A lysine in a loop, at the position that carries the lipoyl group in this protein family, was the most distinctive residue of the site on the glycine cleavage system H protein of Clavibacter sepedonicus. The site also took in helical residues and strands that mixed glutamates with hydrophobic side chains.

Target sequence: MTDQTSLQYTAEHEWVLIDGDVATVGITSYAADKLGDVVFVELPAVGDELAGGSVVGEIESTKSVGELFAPIDGTVTEVNDDVVASPDLVNSDPFGAGWLVKVRFEALPTLLSHDEYVALVGE

Starting binder, a 124-residue nanobody: AVQLQASGGGFVQPGGSLRLSCAASGFTFSNYAMGWFRQAPGKEREFVSYIRALRGRTYYADSVKGRFTISRDNSKNTVYLQMNSLRAEDTATYYCAKLGALSGGYSEEGYDYWGQGTQVTVSS

The two are predicted to dock like this:
């Protein structure tokens, strides 16, 4: 079970787990709840180069469509095929099985701590 | 500061065409979906169209499908609405808007910045 207090975050409601030079990225439960029942996820492909702050994917729910932002510059090394096949994992387990992509990076940008993110979303 | 400047409205006869433009500044335009809404006198503002940032997928209100085309030019930070086969009921002020992160594009609540609007009048 992922410890949310140890994660880093973006203002665009992504969480980031740093492990060496690989970042695992997903969306927070706050974002998943605001979107509603997720029915479609479009992710970048393995090998794609991401520019931090750029839109790299889409998450569609029954109520809305959200853009997925890259939290960091890097190269996609893995995508979660399970979430593409079963998008509801984003709602049921956003910090675990609902992860989206893994990115190899060289420079770690300034990201939000858990406390900073909680303050941002007003909870 | 985010600014959205709509232009291209005017007076046109039924069956005519107009192209609206919305020039954007103050944010990374290519990262955000953009939308068009309209409001006729005495009516609520209603959704017309929006275009996603990634791959430019487009969405339309049923009342305008097949007649209106939304597009974007990221090199010019501009979103467009090509309106063909115009009808009297298309008469309204047209507003462009910037969609917020992880927000729905069909309703105005998802949009965090709005242009001043441009008037479209369709009359014989």
């Amino acid at each position: 079970m992922t410890d949310q207090t140890s994660l880093q975050y973006t203002a665009e409601h992504e969480w980031v787990l740093i492990d060496g030079d690989v970042a695992t990225v997903g969306i927070t439960s706050y974002a998943a709840d605001k979107l509603g029942d997720v029915v479609f996820v479009e992710l970048p492909a393995v090998g794609d180069e991401l520019a931090g702050g750029s839109v790299v994917g889409e998450i569609e729910s029954t109520k809305s469509v959200g853009e997925l932002f890259a939290p960091i510059d890097g190269t996609v090394t893995e995508v979660n095929d399970d979430v593409v096949a079963s998008p509801d994992l984003v709602n049921s387990d956003p910090f675990g099985a609902g992860w989206l992509v893994k990115v190899r990076f060289e420079a770690l940008p300034t990201l939000l701590s858990h406390d900073e993110y909680v303050a941002l979303v007003g909870e | 500061a985010v600014q959205l400047q709509a232009s291209g409205g005017g007076f046109v006869q039924p069956g005519g065409s107009l192209r609206l433009s919305c020039a954007a500044s103050g944010f990374t335009f290519s990262n955000y979906a953009m939308g068009w809404f309209r409001q006729a006198p005495g009516k609520e503002r209603e959704f017309v169209s929006y275009i996603r940032a990634l791959r430019g997928r487009t969405y339309y209100a049923d009342s305008v499908k097949g007649r209106f085309t939304i597009s974007r030019d990221n090199s010019k930070n501009t979103v467009y609405l090509q309106m063909n086969s115009l009808r009297a009921e298309d008469t309204a002020t047209y507003y462009c808007a910037k969609l917020g992160a992880l927000s729905g594009g069909y309703s105005e609540e998802g949009y965090d910045y709005w242009g001043q609007g441009t008037q479209v009048t369709v009359s014989s």

Residues were numbered sequentially along each chain rather than by an antibody scheme, and CDR1 to CDR3 denote the binder's recognition loops. Each trial made one mutation in the parent, the best design up to that point. All structures and binding effects were computed, and only experiments could confirm them.

## Trial 1: position 101

With leucine in place of Ala101 in CDR3, the binder was predicted to bind more tightly than the starting design. That design could not be placed reliably on the target, whereas Leu101 rested against target Glu12 and Phe69. The larger hydrophobic side chain plausibly gave the loop an anchor, and the variant became the parent.

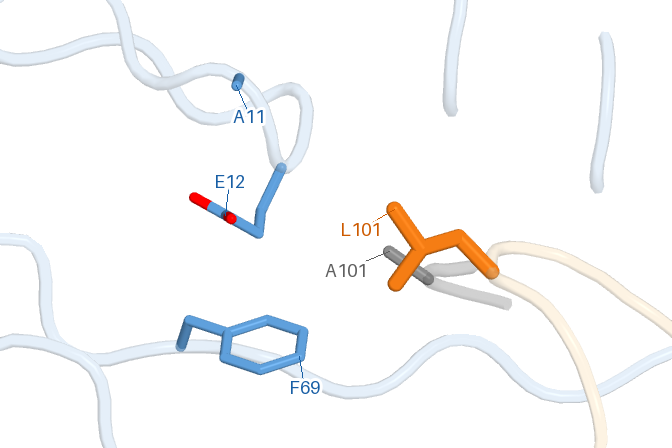
Leucine (orange) in place of binder Ala101 (gray), with target Ala11, Glu12 and Phe69 in blue. Throughout, dashed lines are the polar contacts of just the one model drawn; some don't hold up in repeat predictions, and the text doesn't count them.

## Trial 2: position 52

Lysine in place of Arg52 in CDR2 was modelled as an affinity-neutral change and was not kept. Both residues touched target Val65, but lysine exchanged arginine's salt bridge to target Glu67 for bridges to Glu58 and Glu60. Binder Arg57 lost its own bridge to Glu60, so the charge pairs seemed mainly to have been redistributed.

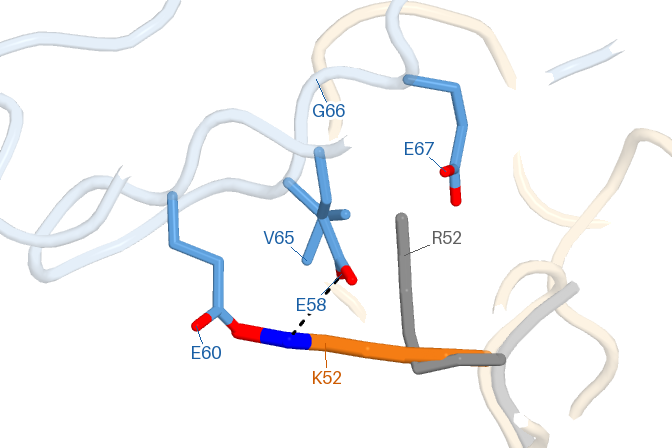
Lysine in place of binder Arg52, with target Glu58, Glu60, Val65 and Glu67.

## Trial 3: position 104

The binder carrying asparagine in place of Gly104 in CDR3 matched the parent in predicted binding. Glycine had only grazed target Lys63 and Ser64, while asparagine packed against Lys63. Elsewhere, binder Arg52 switched glutamate partners and Leu101 lost contact with target Glu12, which may have offset any gain. The parent was retained.

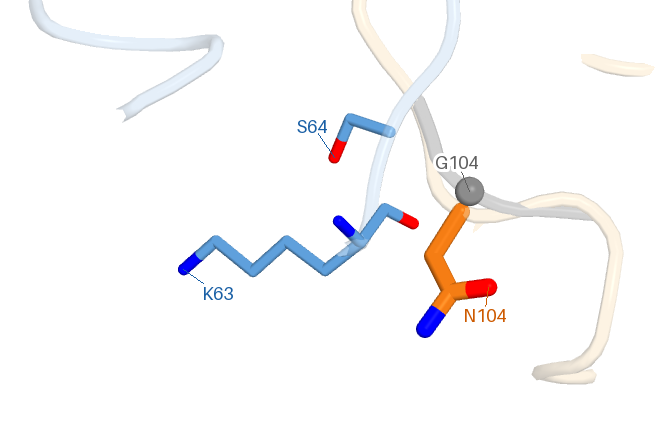
Asparagine in place of binder Gly104, with target Lys63 and Ser64.

## Trial 4: position 102

The computed outcome of tyrosine in place of Leu102 in CDR3 was a loss of binding. Leucine had nestled among target His13, Tyr30, Ala31, Lys34 and Leu35. Tyrosine gave up Tyr30, reached target Ile27 and Gly66, and hydrogen-bonded to the Glu67 backbone. Accommodating its hydroxyl in this largely nonpolar pocket may have cost more than the bond returned, and leucine stayed.

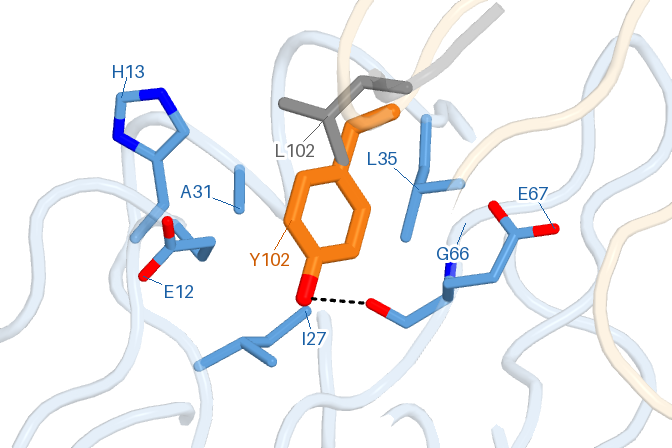
Tyrosine in place of binder Leu102, with target His13, Ile27, Ala31, Leu35 and Glu67.

## Trial 5: position 31

When glycine was put in place of Asn31 in CDR1, predicted affinity fell. Asparagine had hydrogen-bonded to the backbone of target Gly53 and Val55 and lain against Val55 and Phe69. Glycine, lacking a side chain, kept only faint contacts. The missing hydrogen bonds were a likely cause, and the mutation was discarded.

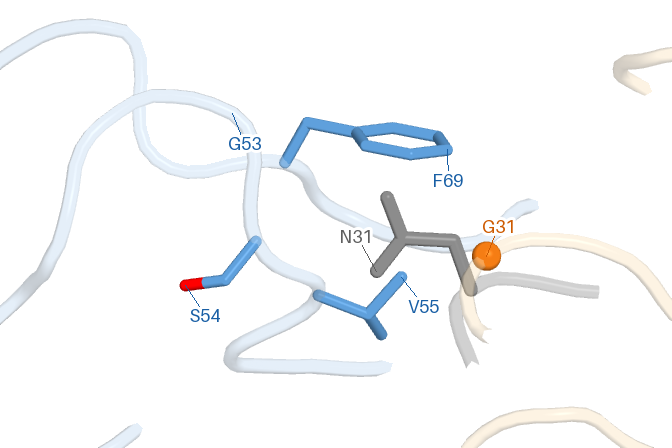
Glycine in place of binder Asn31, with target Gly53, Ser54, Val55 and Phe69.

## Trial 6: position 52

Histidine in place of Arg52 was neutral for modelled binding and was not adopted. It preserved the contact with target Val65 and replaced the Glu67 salt bridge with hydrogen bonds to Glu58 and Glu60. Together with the lysine result, this suggested that the acidic patch accepted several kinds of hydrogen-bond donor.

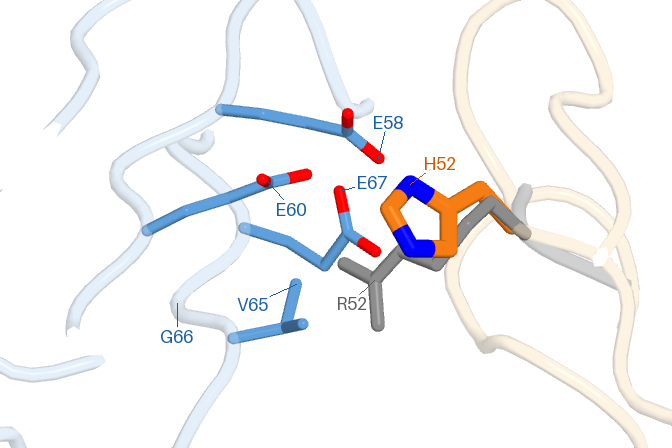
Histidine in place of binder Arg52, with target Glu58, Glu60, Val65 and Glu67.

## Trial 7: position 105

With proline in place of Gly105 in CDR3, the variant was predicted to bind far more tightly than the parent. Glycine had made no consistent contact and proline merely brushed target Lys63, so direct packing explained little. Proline restricts the backbone and may have held the loop in a suitable shape. Binder Arg52 also gained a salt bridge to target Glu60, which binder Arg57 relinquished, and a hydrogen bond to the target Gly66 backbone. The mutation was carried forward.

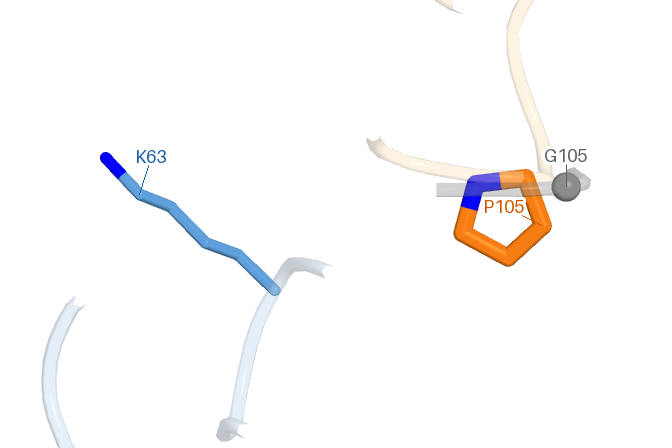
Proline in place of binder Gly105, with target Lys63.

## Trial 8: position 105

Aspartate in place of Pro105 was computed to be a strongly affinity-reducing change. Aspartate lay more closely against target Lys63 and Ser64, but binder Arg52 lost its bonds to target Gly66 and Glu67. That both glycine and aspartate fared much worse than proline supported a role for backbone restraint. Proline remained.

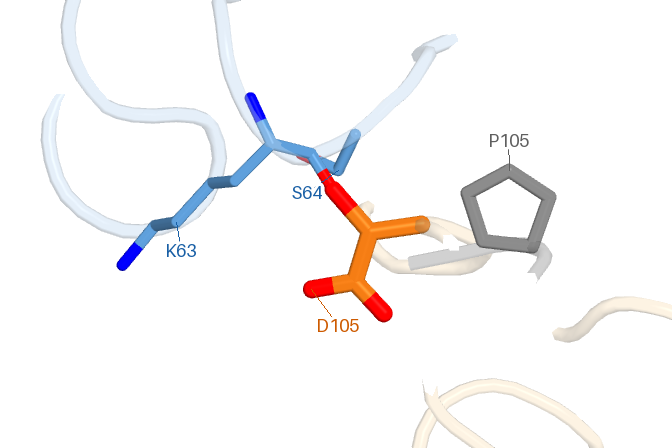
Aspartate in place of binder Pro105, with target Lys63 and Ser64.

## Trial 9: position 31

The binder carrying methionine in place of Asn31 underperformed the parent in predicted binding and was set aside. Methionine contacted target Glu12 and Phe69 but could not reproduce the hydrogen bonds to the Gly53 and Val55 backbone. As with glycine, the result pointed to the value of the asparagine amide.

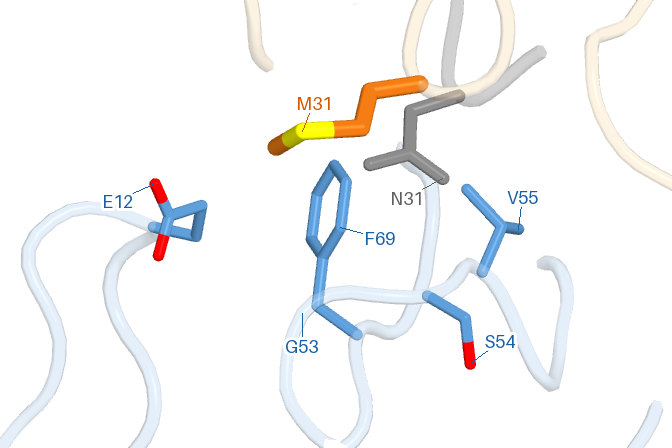
Methionine in place of binder Asn31, with target Glu12, Gly53, Val55 and Phe69.

## Trial 10: position 108

Aspartate in place of Glu108 in CDR3 brought no appreciable change in predicted binding. Neither acidic side chain made lasting contact with the target, which probably explained the tolerance. New bonds from binder Leu54 and Arg57 to target Glu58 and Glu60, respectively, gave no evident benefit, and the parent stood.

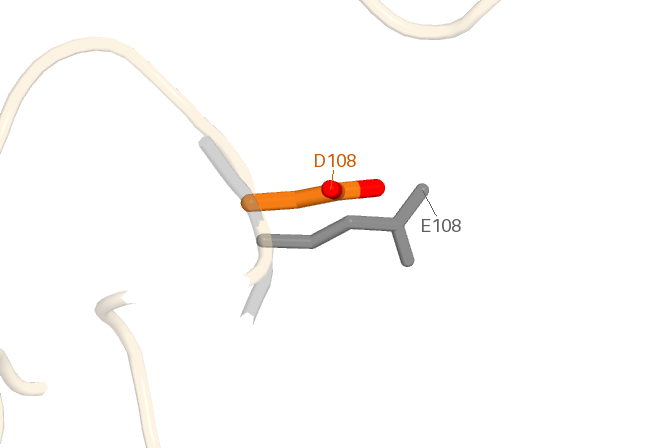
Aspartate in place of binder Glu108.

## Trial 11: position 55

When glycine was introduced in place of Arg55 in CDR2, computed affinity dropped. Arginine had packed against target Glu42 and formed a salt bridge with it, whereas glycine had no stable partner. Binder Arg52 also lost its hold on target Val65, Gly66 and Glu67, so the cost may have extended beyond one charge pair. Arg55 was kept.

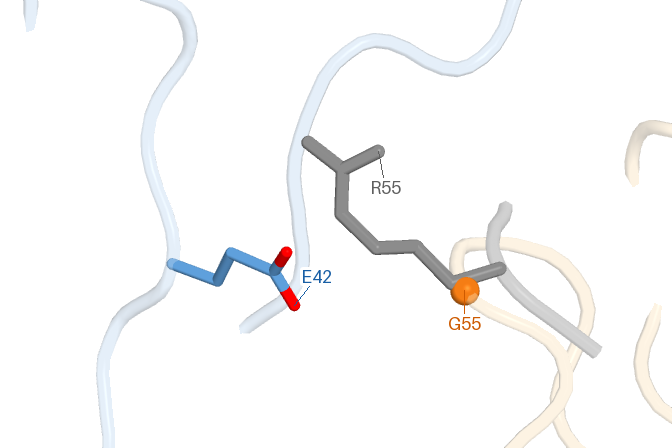
Glycine in place of binder Arg55, with target Glu42.

## Trial 12: position 103

Asparagine in place of Ser103 in CDR3 had a neutral effect on predicted binding and was not retained. Both residues made a backbone-to-backbone hydrogen bond with target Val65, an interaction that needs no particular side chain. Asparagine's extra bond to target Lys34 apparently added little, perhaps because water competed for it.

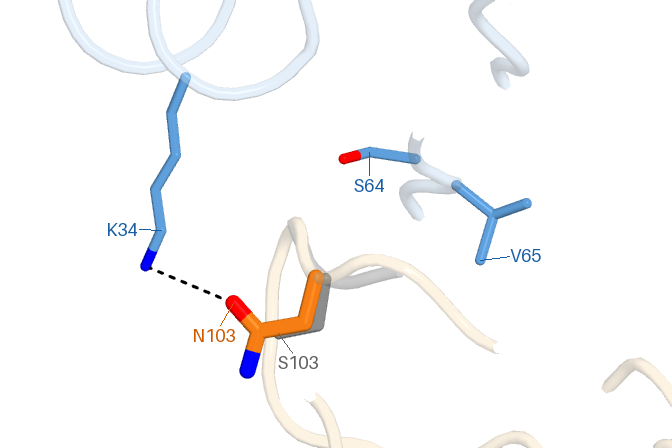
Asparagine in place of binder Ser103, with target Lys34, Ser64 and Val65.

## Trial 13: position 30

With isoleucine in place of Ser30 in CDR1, variant and parent were expected to bind about equally. Serine had only skimmed target Val55, and isoleucine found no persistent contact. The position seemed too peripheral for a hydrophobic group to help, and serine stayed.

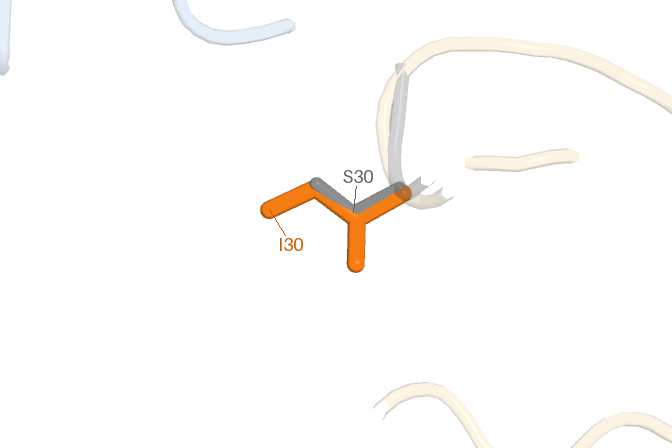
Isoleucine in place of binder Ser30.

## Trial 14: position 104

Asparagine in place of Gly104, now in the parent containing Pro105, was modelled as an affinity-enhancing change. Both residues touched target Lys63 and Ser64 only lightly, and binder Asn31 regained packing against target Val55, so the contacts offered little explanation. Because the same mutation had been neutral before proline was present, its benefit probably depended on the shape of the loop. This variant became the parent.

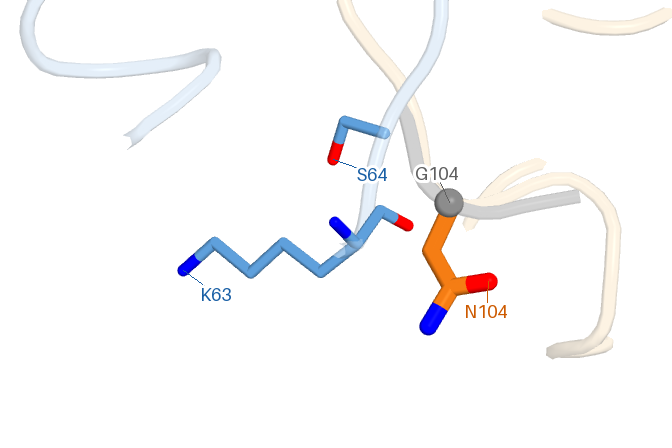
Asparagine in place of binder Gly104, with target Lys63 and Ser64.

## Trial 15: position 102

The binder carrying phenylalanine in place of Leu102 roughly equalled the parent in computed binding and was not taken further. The ring kept leucine's contacts with target His13, Ala31, Lys34 and Leu35 and added Ile27 and Gyl66's neighboring surface. Its acceptance suggested that tyrosine's drawback had been the hydroxyl rather than size, although the two were tested in different parents.

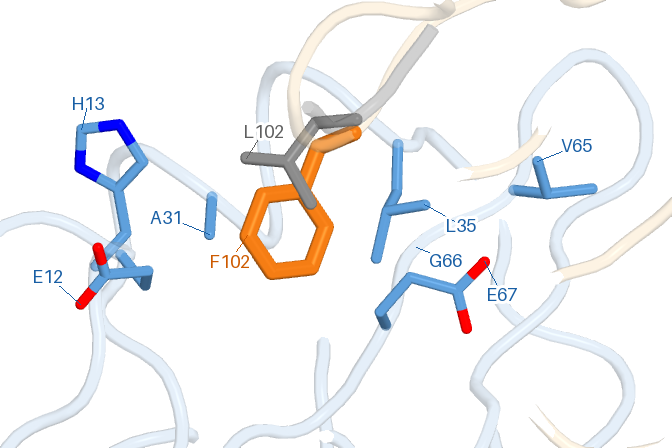
Phenylalanine in place of binder Leu102, with target His13, Ala31, Leu35 and Gly66.

## Trial 16: position 54

The predicted result of phenylalanine in place of Leu54 in CDR2 was weaker binding. Leucine had lain along target Val55, Val56, Gly57 and Glu58, and phenylalanine kept these contacts while reaching Glu42. However, binder Asn31 lost its packing against target Ser54, and binder Tyr59 its hydrogen bond to target Glu60. The bulkier ring may have shifted the surrounding interface, and leucine was retained.

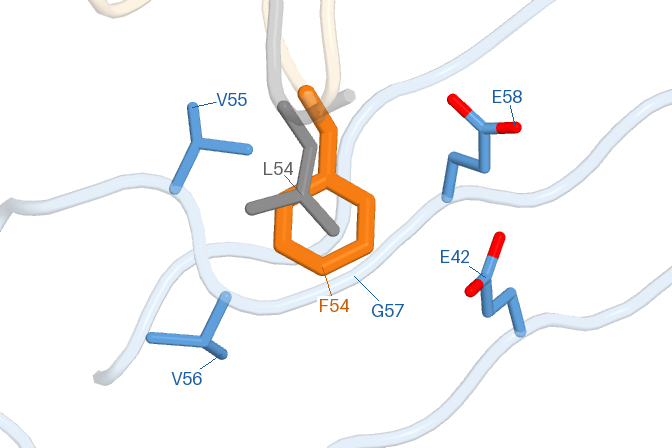
Phenylalanine in place of binder Leu54, with target Glu42 and Val55 through Glu58.

## Trial 17: position 102

When isoleucine was put in place of Leu102, predicted affinity held steady. The two isomers contacted the same target residues, His13, Ala31, Lys34 and Leu35, consistent with a pocket more sensitive to nonpolar character than to exact shape. The parent was unchanged.

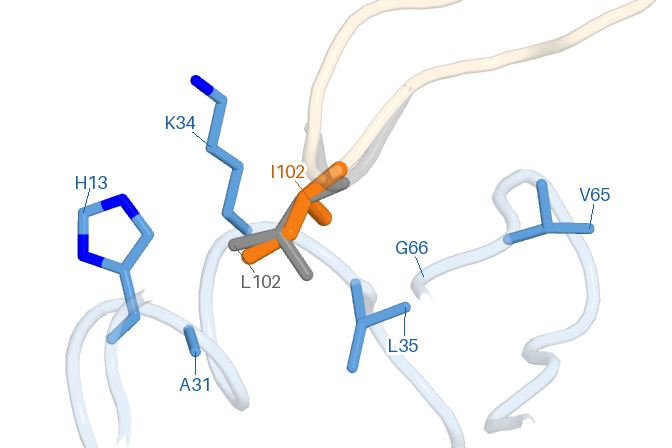
Isoleucine in place of binder Leu102, with target His13, Ala31, Lys34 and Leu35.

## The resulting interface

The best design came from trial 14 and combined leucine in place of Ala101, asparagine in place of Gly104 and proline in place of Gly105. It was predicted to bind far better than the starting design, with a confidently modelled interface.

Final sequence: AVQLQASGGGFVQPGGSLRLSCAASGFTFSNYAMGWFRQAPGKEREFVSYIRALRGRTYYADSVKGRFTISRDNSKNTVYLQMNSLRAEDTATYYCAKLGLLSNPYSEEGYDYWGQGTQVTVSS

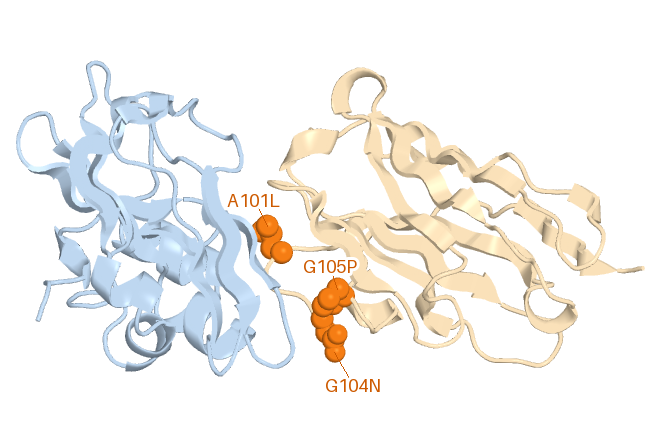
The final complex, with the target in pale blue, the binder in pale orange and side chains differing from the start as orange spheres.

In the binder's CDR3, the predictions favored leucine at 101, against target Glu12 and Phe69, and a nonpolar residue at 102, where leucine, isoleucine and phenylalanine served similarly beside target His13 and Leu35. The backbone at binder position 103 paired with target Val65. Proline was strongly preferred at 105, and asparagine at 104 helped only in its presence.

In the other loops, the predictions favored Asn31 for hydrogen bonding to the target backbone, Leu54 along target residues 55 to 58, and Arg55 opposite target Glu42. Arginine, lysine or histidine at 52 suited the target's glutamate cluster, which binder Arg57 and Tyr59 also engaged. The changes to avoid, by these predictions, were glycine or methionine at 31, phenylalanine at 54, glycine at 55, tyrosine at 102 and, above all, glycine or aspartate at 105.